Engineer: The target is a head-to-tail stopper protein. Where does the nanobody sit on it?

Target sequence: MAKRGVVTDYAGNELHPGDLVAYSARQGNRVRMADAVVLEATAKQAQVEGVGAVLVPVLKVQPTGVESGFVKRKTAAAQWITTEHVRLVTPGFVDVTPENPEVVG

Starting nanobody: QVQLQESGGGLVQPGGSLRLSCAASGFTFRYRPMNWVRQAPGEGREWVSSITRDGGTTYYADSVKGRFTIARDNVKNTLYLLMDSLKSDDTAVYYCARLNTGTPSIDNLKMSWGQGTQVTVSS

In silico complex, binder last:
């Protein structure tokens, strides 16, 4: 089974647990950039307007607290994001074991 | 501007096969996952299948799993849907679709799609 469905950033760089990425996010009517560590790269069901549930390539990321913008946010919890507005910064930034037996649910 | 042009639909008998094609332009096709979505008469749109940018992983709705195959040709910028063992419930307009995201959030996702190609499965 030679699967090639590796999740990539918008430029085609492969993304793996432990990578540091930057992603864009909305801050009011402005755009901010934030750093995050990839925890998981997979496909998840997401709701798409006018279609319903679709399997979408996504990343689970842990924001680091490093971000652009004028007002510093509290440390954000891990969250799922799409990959279209993501860019690899540092491969292997931390050593992350992608095992989490409580994720299935 | 994103342009998606579906073709290959037609009238087939139950148990028949069709191959749908979608010519893509106006974006870098090989960087984007792609989808098929369908709309039966009087119904909302329903997701059918997805394929990763390199074609290495495919996803299917339960209603078509084992019968439909999604494929892509990144040289020709073309998406395919190979449909086997067609049933009357597969009668629909089939759309080639690309996910549009304005933010990285998995909330409020939208798609762009073409004008569609009609598939009619009639006994």
């Amino acid at each position: 089974m030679a699967k090639r469905g590796v999740v990539t950033d918008y430029a085609g760089n492969e993304l793996h647990p432990g990578d540091l990425v930057a992603y864009s996010a909305r801050q009011g009517n402005r755009v901010r950039m934030a750093d995050a560590v990839v925890l998981e790269a997979t496909a998840k069901q997401a709701q798409v307007e006018g279609v319903g549930a679709v399997l979408v390539p996504v990343l689970k990321v842990q924001p680091t607290g490093v971000e652009s913008g004028f007002v510093k946010r509290k440390t954000a919890a891990a969250q799922w994001i799409t990959t279209e507005h993501v860019r690899l910064v540092t491969p292997g930034f931390v050593d992350v074991t992608p095992e989490n037996p409580e994720v299935v649910g | 501007q994103v342009q998606l042009q579906e073709s290959g639909g037609g009238l087939v008998q139950p148990g028949g096969s069709l191959r749908l094609s979608c010519a893509a332009s106006g974006f870098t096709f090989r960087y984007r996952p792609m989808n098929w979505v369908r709309q039966a008469p009087g119904e909302g749109r329903e997701w059918v299948s997805s394929i990763t940018r390199d074609g290495g992983t495919t996803y299917y709705a339960d209603s078509v799993k084992g019968r439909f195959t999604i494929a892509r040709d990144n040289v020709k910028n073309t998406l395919y849907l190979l449909m086997d063992s067609l049933k009357s419930d597969d009668t629909a307009v089939y759309y080639c679709a690309r996910l549009n995201t304005g933010t990285p959030s998995i909330d409020n996702l939208k798609m762009s799609w073409g004008q569609g190609t009609q598939v009619t499965v009639s006994s």

Analyst: It covers a group of strands and their neighbouring loops. The target offers a hydrophobic patch around V48, V51 and V54 to P57, and a more polar area around S24, T82, E84 and H85. Numbering runs sequentially along each chain. Every structure and outcome here is computed, and none is measured in a lab.

Engineer: Each round mutates the parent, meaning the best nanobody so far. What happens with G56Q in CDR2 and P104Y in CDR3?

Analyst: Predicted affinity is lower. G56 has no stable contact, while P104 rests against target S24 and I81 and shares a backbone hydrogen bond with target T82. The variant cannot be placed reliably, so its contacts are unknown. Tyrosine may be too bulky here, but either mutation could be responsible.

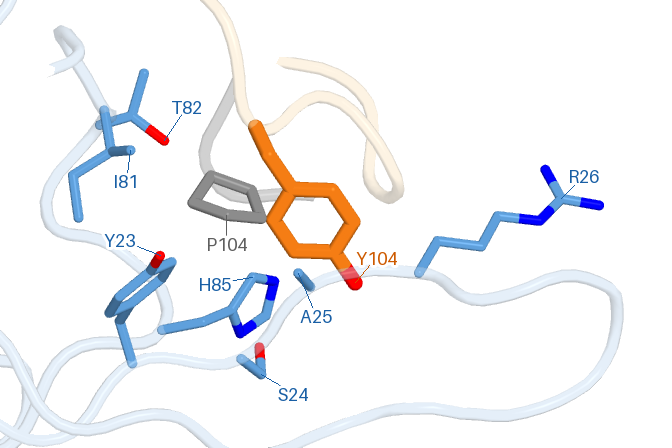
P104Y near target S24, I81 and T82, with the old side chain gray, the new one orange and target residues blue. Dashes in these pictures mark polar contacts in a single prediction; some don't hold up in repeat predictions, and the text doesn't count them.

Engineer: What about P33L alone, in CDR1?

Analyst: It comes out ahead in the prediction and becomes the parent. Leucine keeps proline's contact with target P57 and adds a hydrogen bond from its backbone to target E84. Proline has no amide hydrogen to donate, so supplying one plausibly explains the gain. Elsewhere, binder K110 loses its salt bridge to target E49.

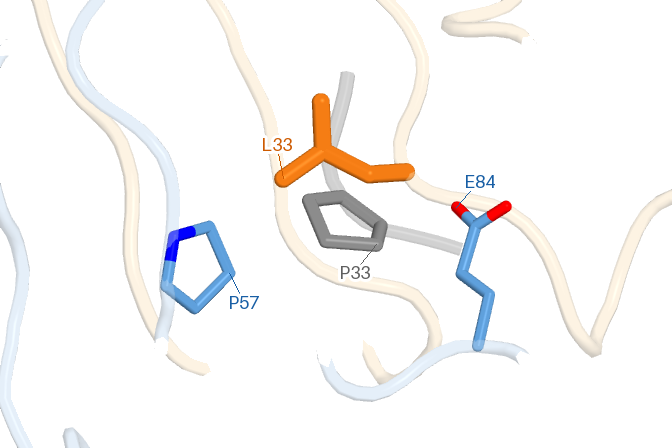
P33L beside target P57 and E84.

Engineer: How do R53Q in CDR2 and T101L in CDR3 fare?

Analyst: They come out behind in the prediction. In the parent, R53 hydrogen-bonds to target T8, D9 and T83, and T101 to target E84 and H85. Glutamine is shorter than arginine and uncharged, and leucine lacks threonine's hydroxyl. Lost polar contacts are a reasonable guess, but no dependable model of this complex emerges.

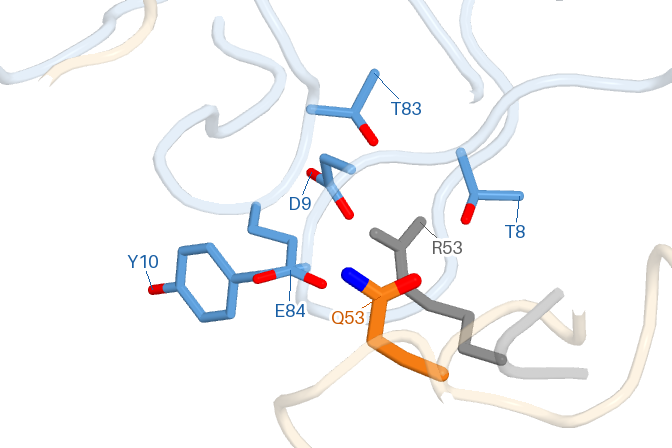
R53Q with target T8, D9, Y10 and T83.

Engineer: And R32H in CDR1 with T101K?

Analyst: The pair has lower predicted affinity. R32 forms a salt bridge with target E84, whereas histidine holds no lasting contact. Lysine at 101 only grazes that glutamate and loses threonine's hydrogen bonds. Moving the positive charge to another loop apparently fails to replace these interactions.

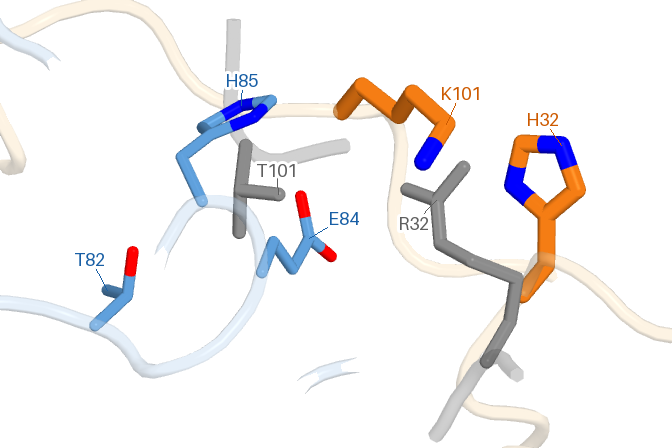
T101K and R32H near target T82, E84 and H85.

Engineer: What about Y31F in CDR1 with Y59P in CDR2?

Analyst: This variant falls behind the parent in the prediction. Y31 only brushes target Y10 and E84, but Y59 lies against target A43 and L55. Proline removes that aromatic ring and can distort a strand, making it the likelier culprit. The variant's placement is too uncertain to confirm this.

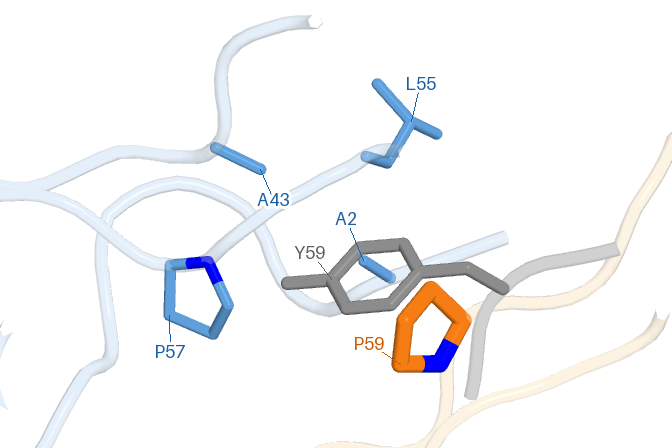
Y59P beside target A43, L55 and P57.

Engineer: What do P104S and L109F do, both in CDR3?

Analyst: Predicted affinity is about the same, so the parent stays. Serine keeps the backbone bond to target T82 and adds hydrogen bonds to target S24 and H85. Phenylalanine extends leucine's packing from target V48 to A46, V56 and T82. Binder T101 meanwhile loses packing against target T82 and E84. The contacts don't clearly explain why this richer interface gains nothing.

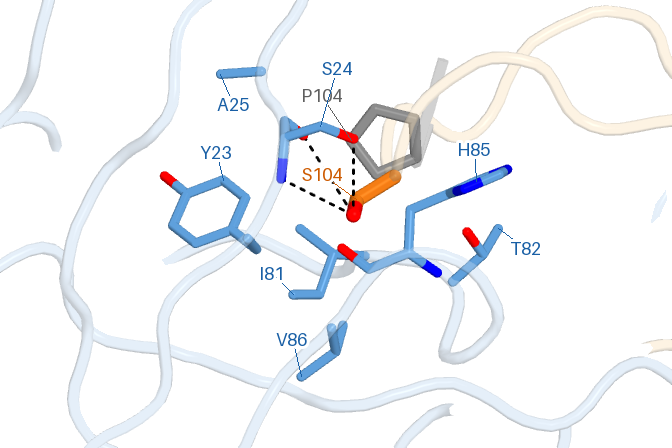
P104S among target Y23, S24, I81, T82 and H85.

Engineer: Suppose P104S is paired with Y31N instead?

Analyst: Then predicted affinity is higher, and both mutations join L33 in the parent. Asparagine, like tyrosine, only skims target Y10 and E84. S104 again bonds through its backbone to target S24 and T82, while its hydroxyl reaches target S24 and the backbone of H85. A small polar residue seems to suit this spot. Still, the same bonds accompany a level result in the previous round, so serine cannot take sole credit.

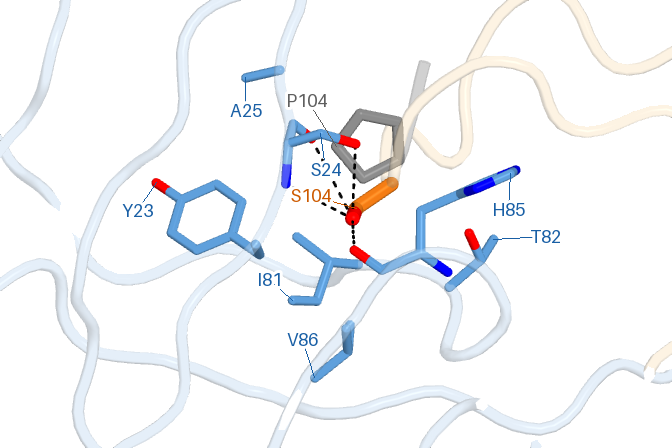
P104S, here paired with Y31N, near target S24, T82 and H85.

Engineer: How about T101W and T103L in CDR3?

Analyst: Together they lower predicted affinity. Tryptophan leans on target E84 and H85 without threonine's hydrogen bonds to them. Leucine at 103 keeps contact with target A25 and V31 but exchanges S24 for R26. Binder L33 also loses its backbone bond to target E84. Added bulk appears to be a poor substitute for hydrogen bonding in this polar area.

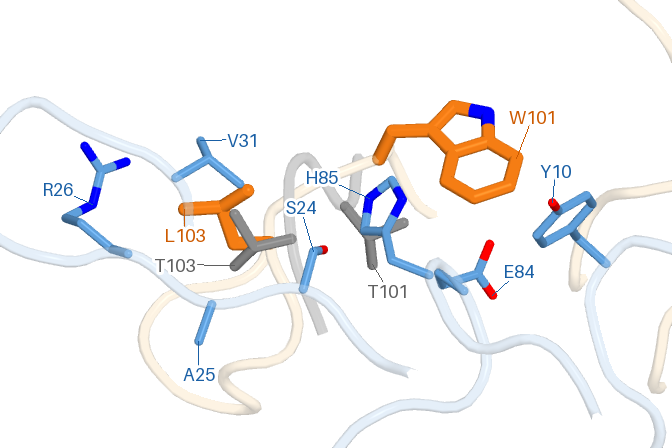
T103L and T101W with target A25, R26, V31, E84 and H85.

Engineer: What happens when R32H comes with R53P?

Analyst: Predicted affinity is far lower. Histidine gives up the salt bridge to target E84 and hardly reaches it. Proline loses arginine's hydrogen bonds to target T8, D9 and T83 and makes no stable contact of its own. Losing polar links from both loops at once probably explains the large drop, though their shares cannot be separated.

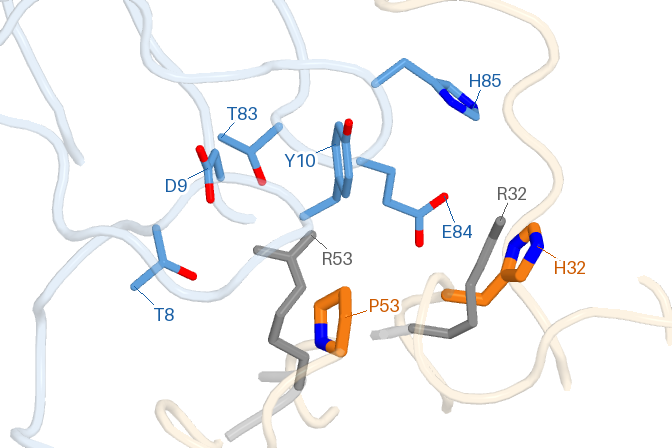
R53P and R32H near target T8, D9, T83 and E84.

Engineer: And L99F with G102D, in CDR3?

Analyst: That pair comes out ahead in the prediction and is carried forward. L99 contacts only target V48 in the parent, whereas phenylalanine spans target V48 and V56, plausibly covering the hydrophobic patch more fully. Aspartate keeps glycine's faint contacts with target S24 and H85 and also brushes R26. Its negative charge could suit that arginine, but no salt bridge appears, and neither mutation is tested alone.

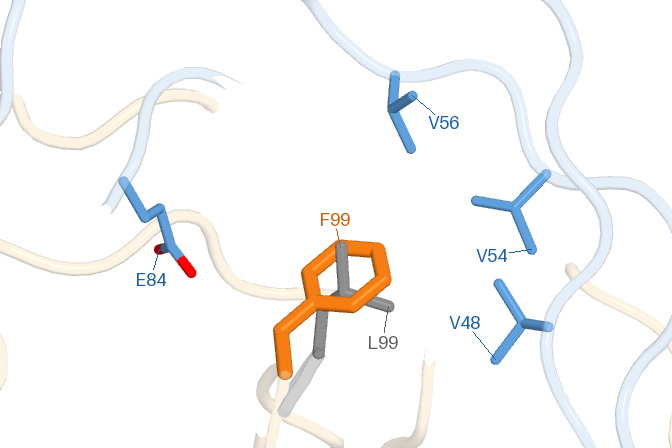
L99F beside target V48, V54 and V56.

Engineer: From that parent, what do T101R and D102L give?

Analyst: Much lower predicted affinity. Arginine gains a salt bridge to target E84 and a hydrogen bond to target T82, but position 101 loses its backbone bond to target H85. Leucine at 102 stays at the fringe and no longer brushes target R26. The contacts don't account for so large a fall. The loop may accommodate arginine poorly, or a greasy leucine may be unsuited to these polar surroundings.

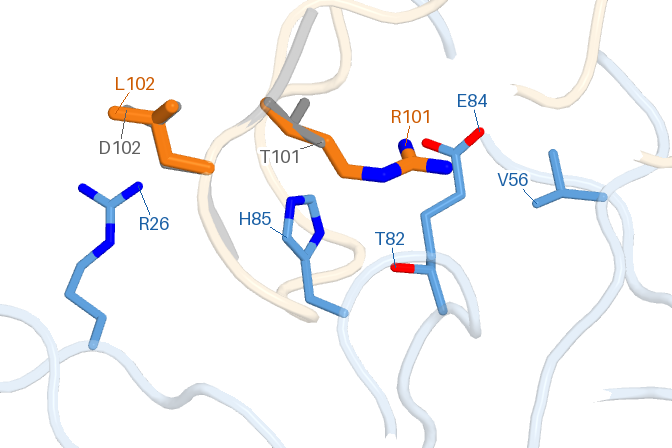
T101R and D102L with target R26, T82, E84 and H85.

Engineer: What about D54F in CDR2 with D102E?

Analyst: They finish about level with the parent in the prediction, and neither is kept. D54 only grazes target A2, while phenylalanine settles against target A11 and G12. Glutamate preserves the negative charge at 102 and light contact with target S24 and H85. Both positions seem peripheral enough to accept these mutations.

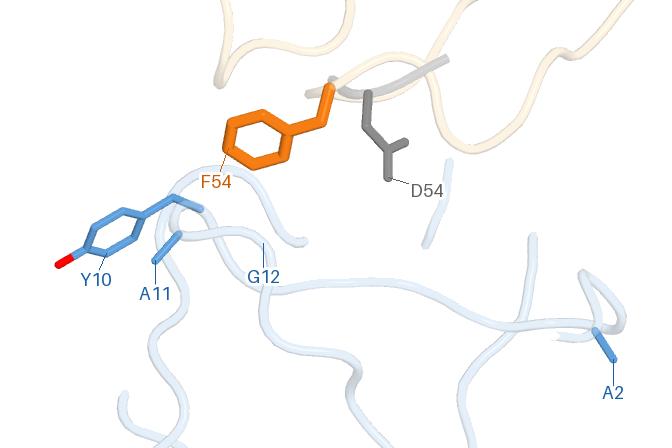
D54F near target A2, A11 and G12.

Engineer: How do N31H and L109T compare with the parent?

Analyst: They come out behind in the prediction. Position 31 remains marginal, with histidine just brushing target Y10. Threonine at 109 keeps the backbone bond to target E49 and adds a hydrogen bond to the backbone of target Q47, but loses leucine's packing against target V48. That suggests hydrophobic cover matters more here than an extra polar bond, although histidine may contribute.

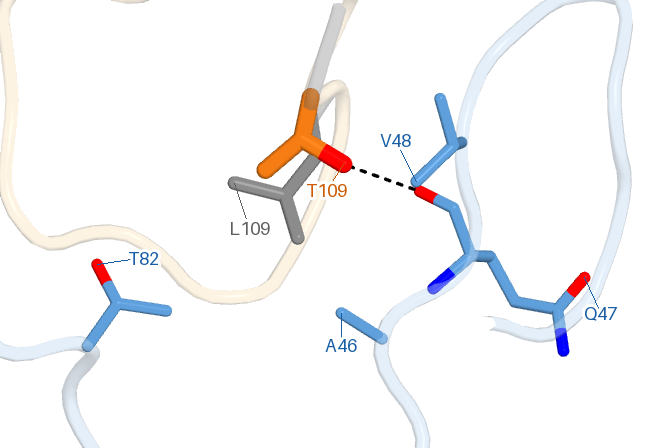
L109T beside target A46, Q47 and V48.

Engineer: And K110S with M111F, also in CDR3?

Analyst: Predicted affinity is essentially unchanged, so the parent stands. Lysine lies along target E49, which the shorter serine scarcely reaches. Phenylalanine keeps methionine's contacts with target V48 and V54 and adds V51. A small loss and a small gain may cancel, or neither may matter much.

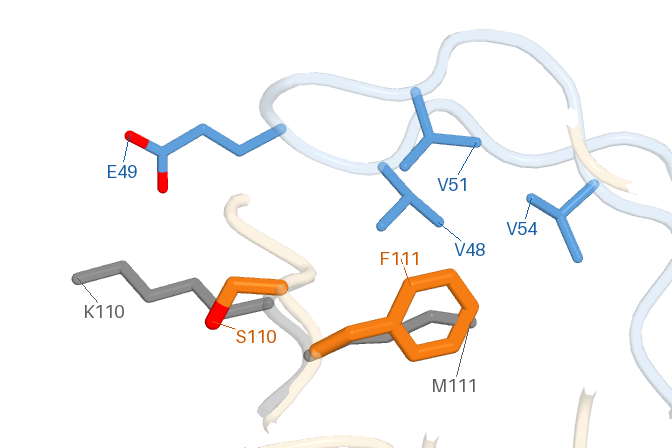
M111F and K110S with target V48, E49, V51 and V54.

Engineer: What comes of G56E in CDR2 and S105F in CDR3?

Analyst: The variant lands far behind in the prediction. G56 lightly touches target R4 and G5, and glutamate instead skims target A2 and K3. S105 has slight contact with target S24 and T82, whereas phenylalanine presses against target A25 and R26. These contacts leave the drop unexplained. Perhaps CDR2 needs glycine's flexibility, or the large ring disturbs CDR3 next to binder S104.

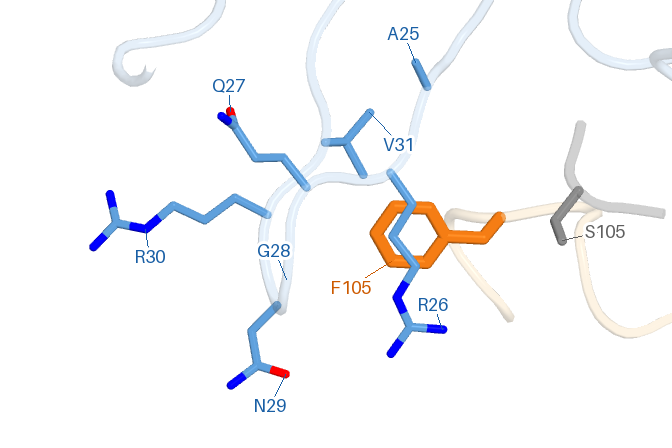
S105F near target A25, R26 and V31, with the old binder laid onto the new pose.

Engineer: What about S104Y with L109F?

Analyst: Here predicted affinity is far lower. Tyrosine rests on target A25, R26 and H85 but loses all of serine's hydrogen bonds to target S24, T82 and H85. Binder L33 also loses its bond to target E84. F109 makes the same broadened hydrophobic contacts as in its earlier, level round, so suspicion falls mainly on tyrosine, which is probably too large for serine's place.

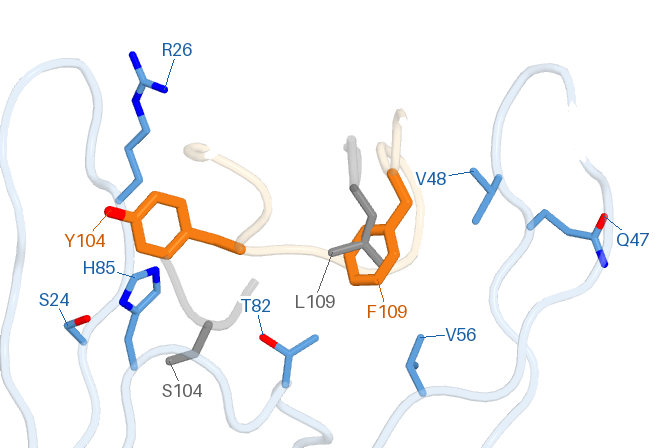
S104Y and L109F with target S24, R26, V48, V56, T82 and H85.

Engineer: Which design is best overall?

Analyst: The parent carrying Y31N, P33L, L99F, G102D and P104S. Its predicted affinity is far higher than the starting nanobody's, and its interface is modelled with confidence.

Final nanobody: QVQLQESGGGLVQPGGSLRLSCAASGFTFRNRLMNWVRQAPGEGREWVSSITRDGGTTYYADSVKGRFTIARDNVKNTLYLLMDSLKSDDTAVYYCARFNTDTSSIDNLKMSWGQGTQVTVSS

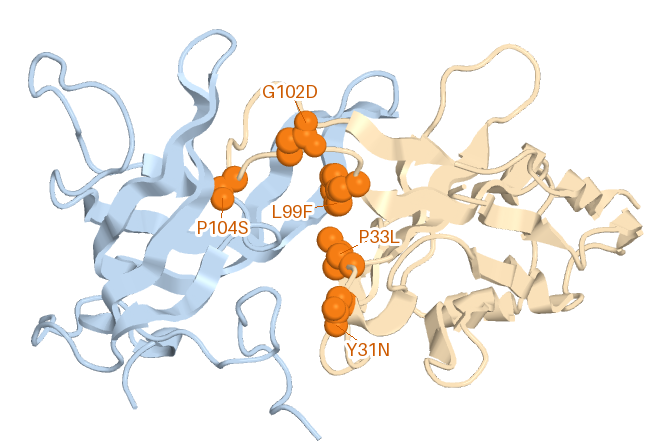
The whole final complex, with the target pale blue, the binder pale orange and side chains that differ from the start as orange spheres.

Engineer: So what does this target want from a binder?

Analyst: The predictions favor hydrophobic side chains over the target's valine-rich patch. Binder F99, L109 and M111 gather around target V48, while Y59 and the framework residues V37, W47 and W113 cover the neighbouring surface. Those framework positions are never varied, so their importance is inferred from contacts alone.

In the polar area, the predictions favor R32 for its salt bridge to target E84, a residue such as leucine at 33 whose backbone can donate a hydrogen bond, and the small residues T101 and S104 near target S24, T82 and H85. Arginine also seems preferred at 53, though its contacts shift between models.

They disfavor larger residues at 101, tyrosine at 104, threonine at 109, phenylalanine at 105, proline at 33, 53 or 59, and replacing G56. Only position 33 is tested alone, so the other preferences rest on paired mutations and are less certain.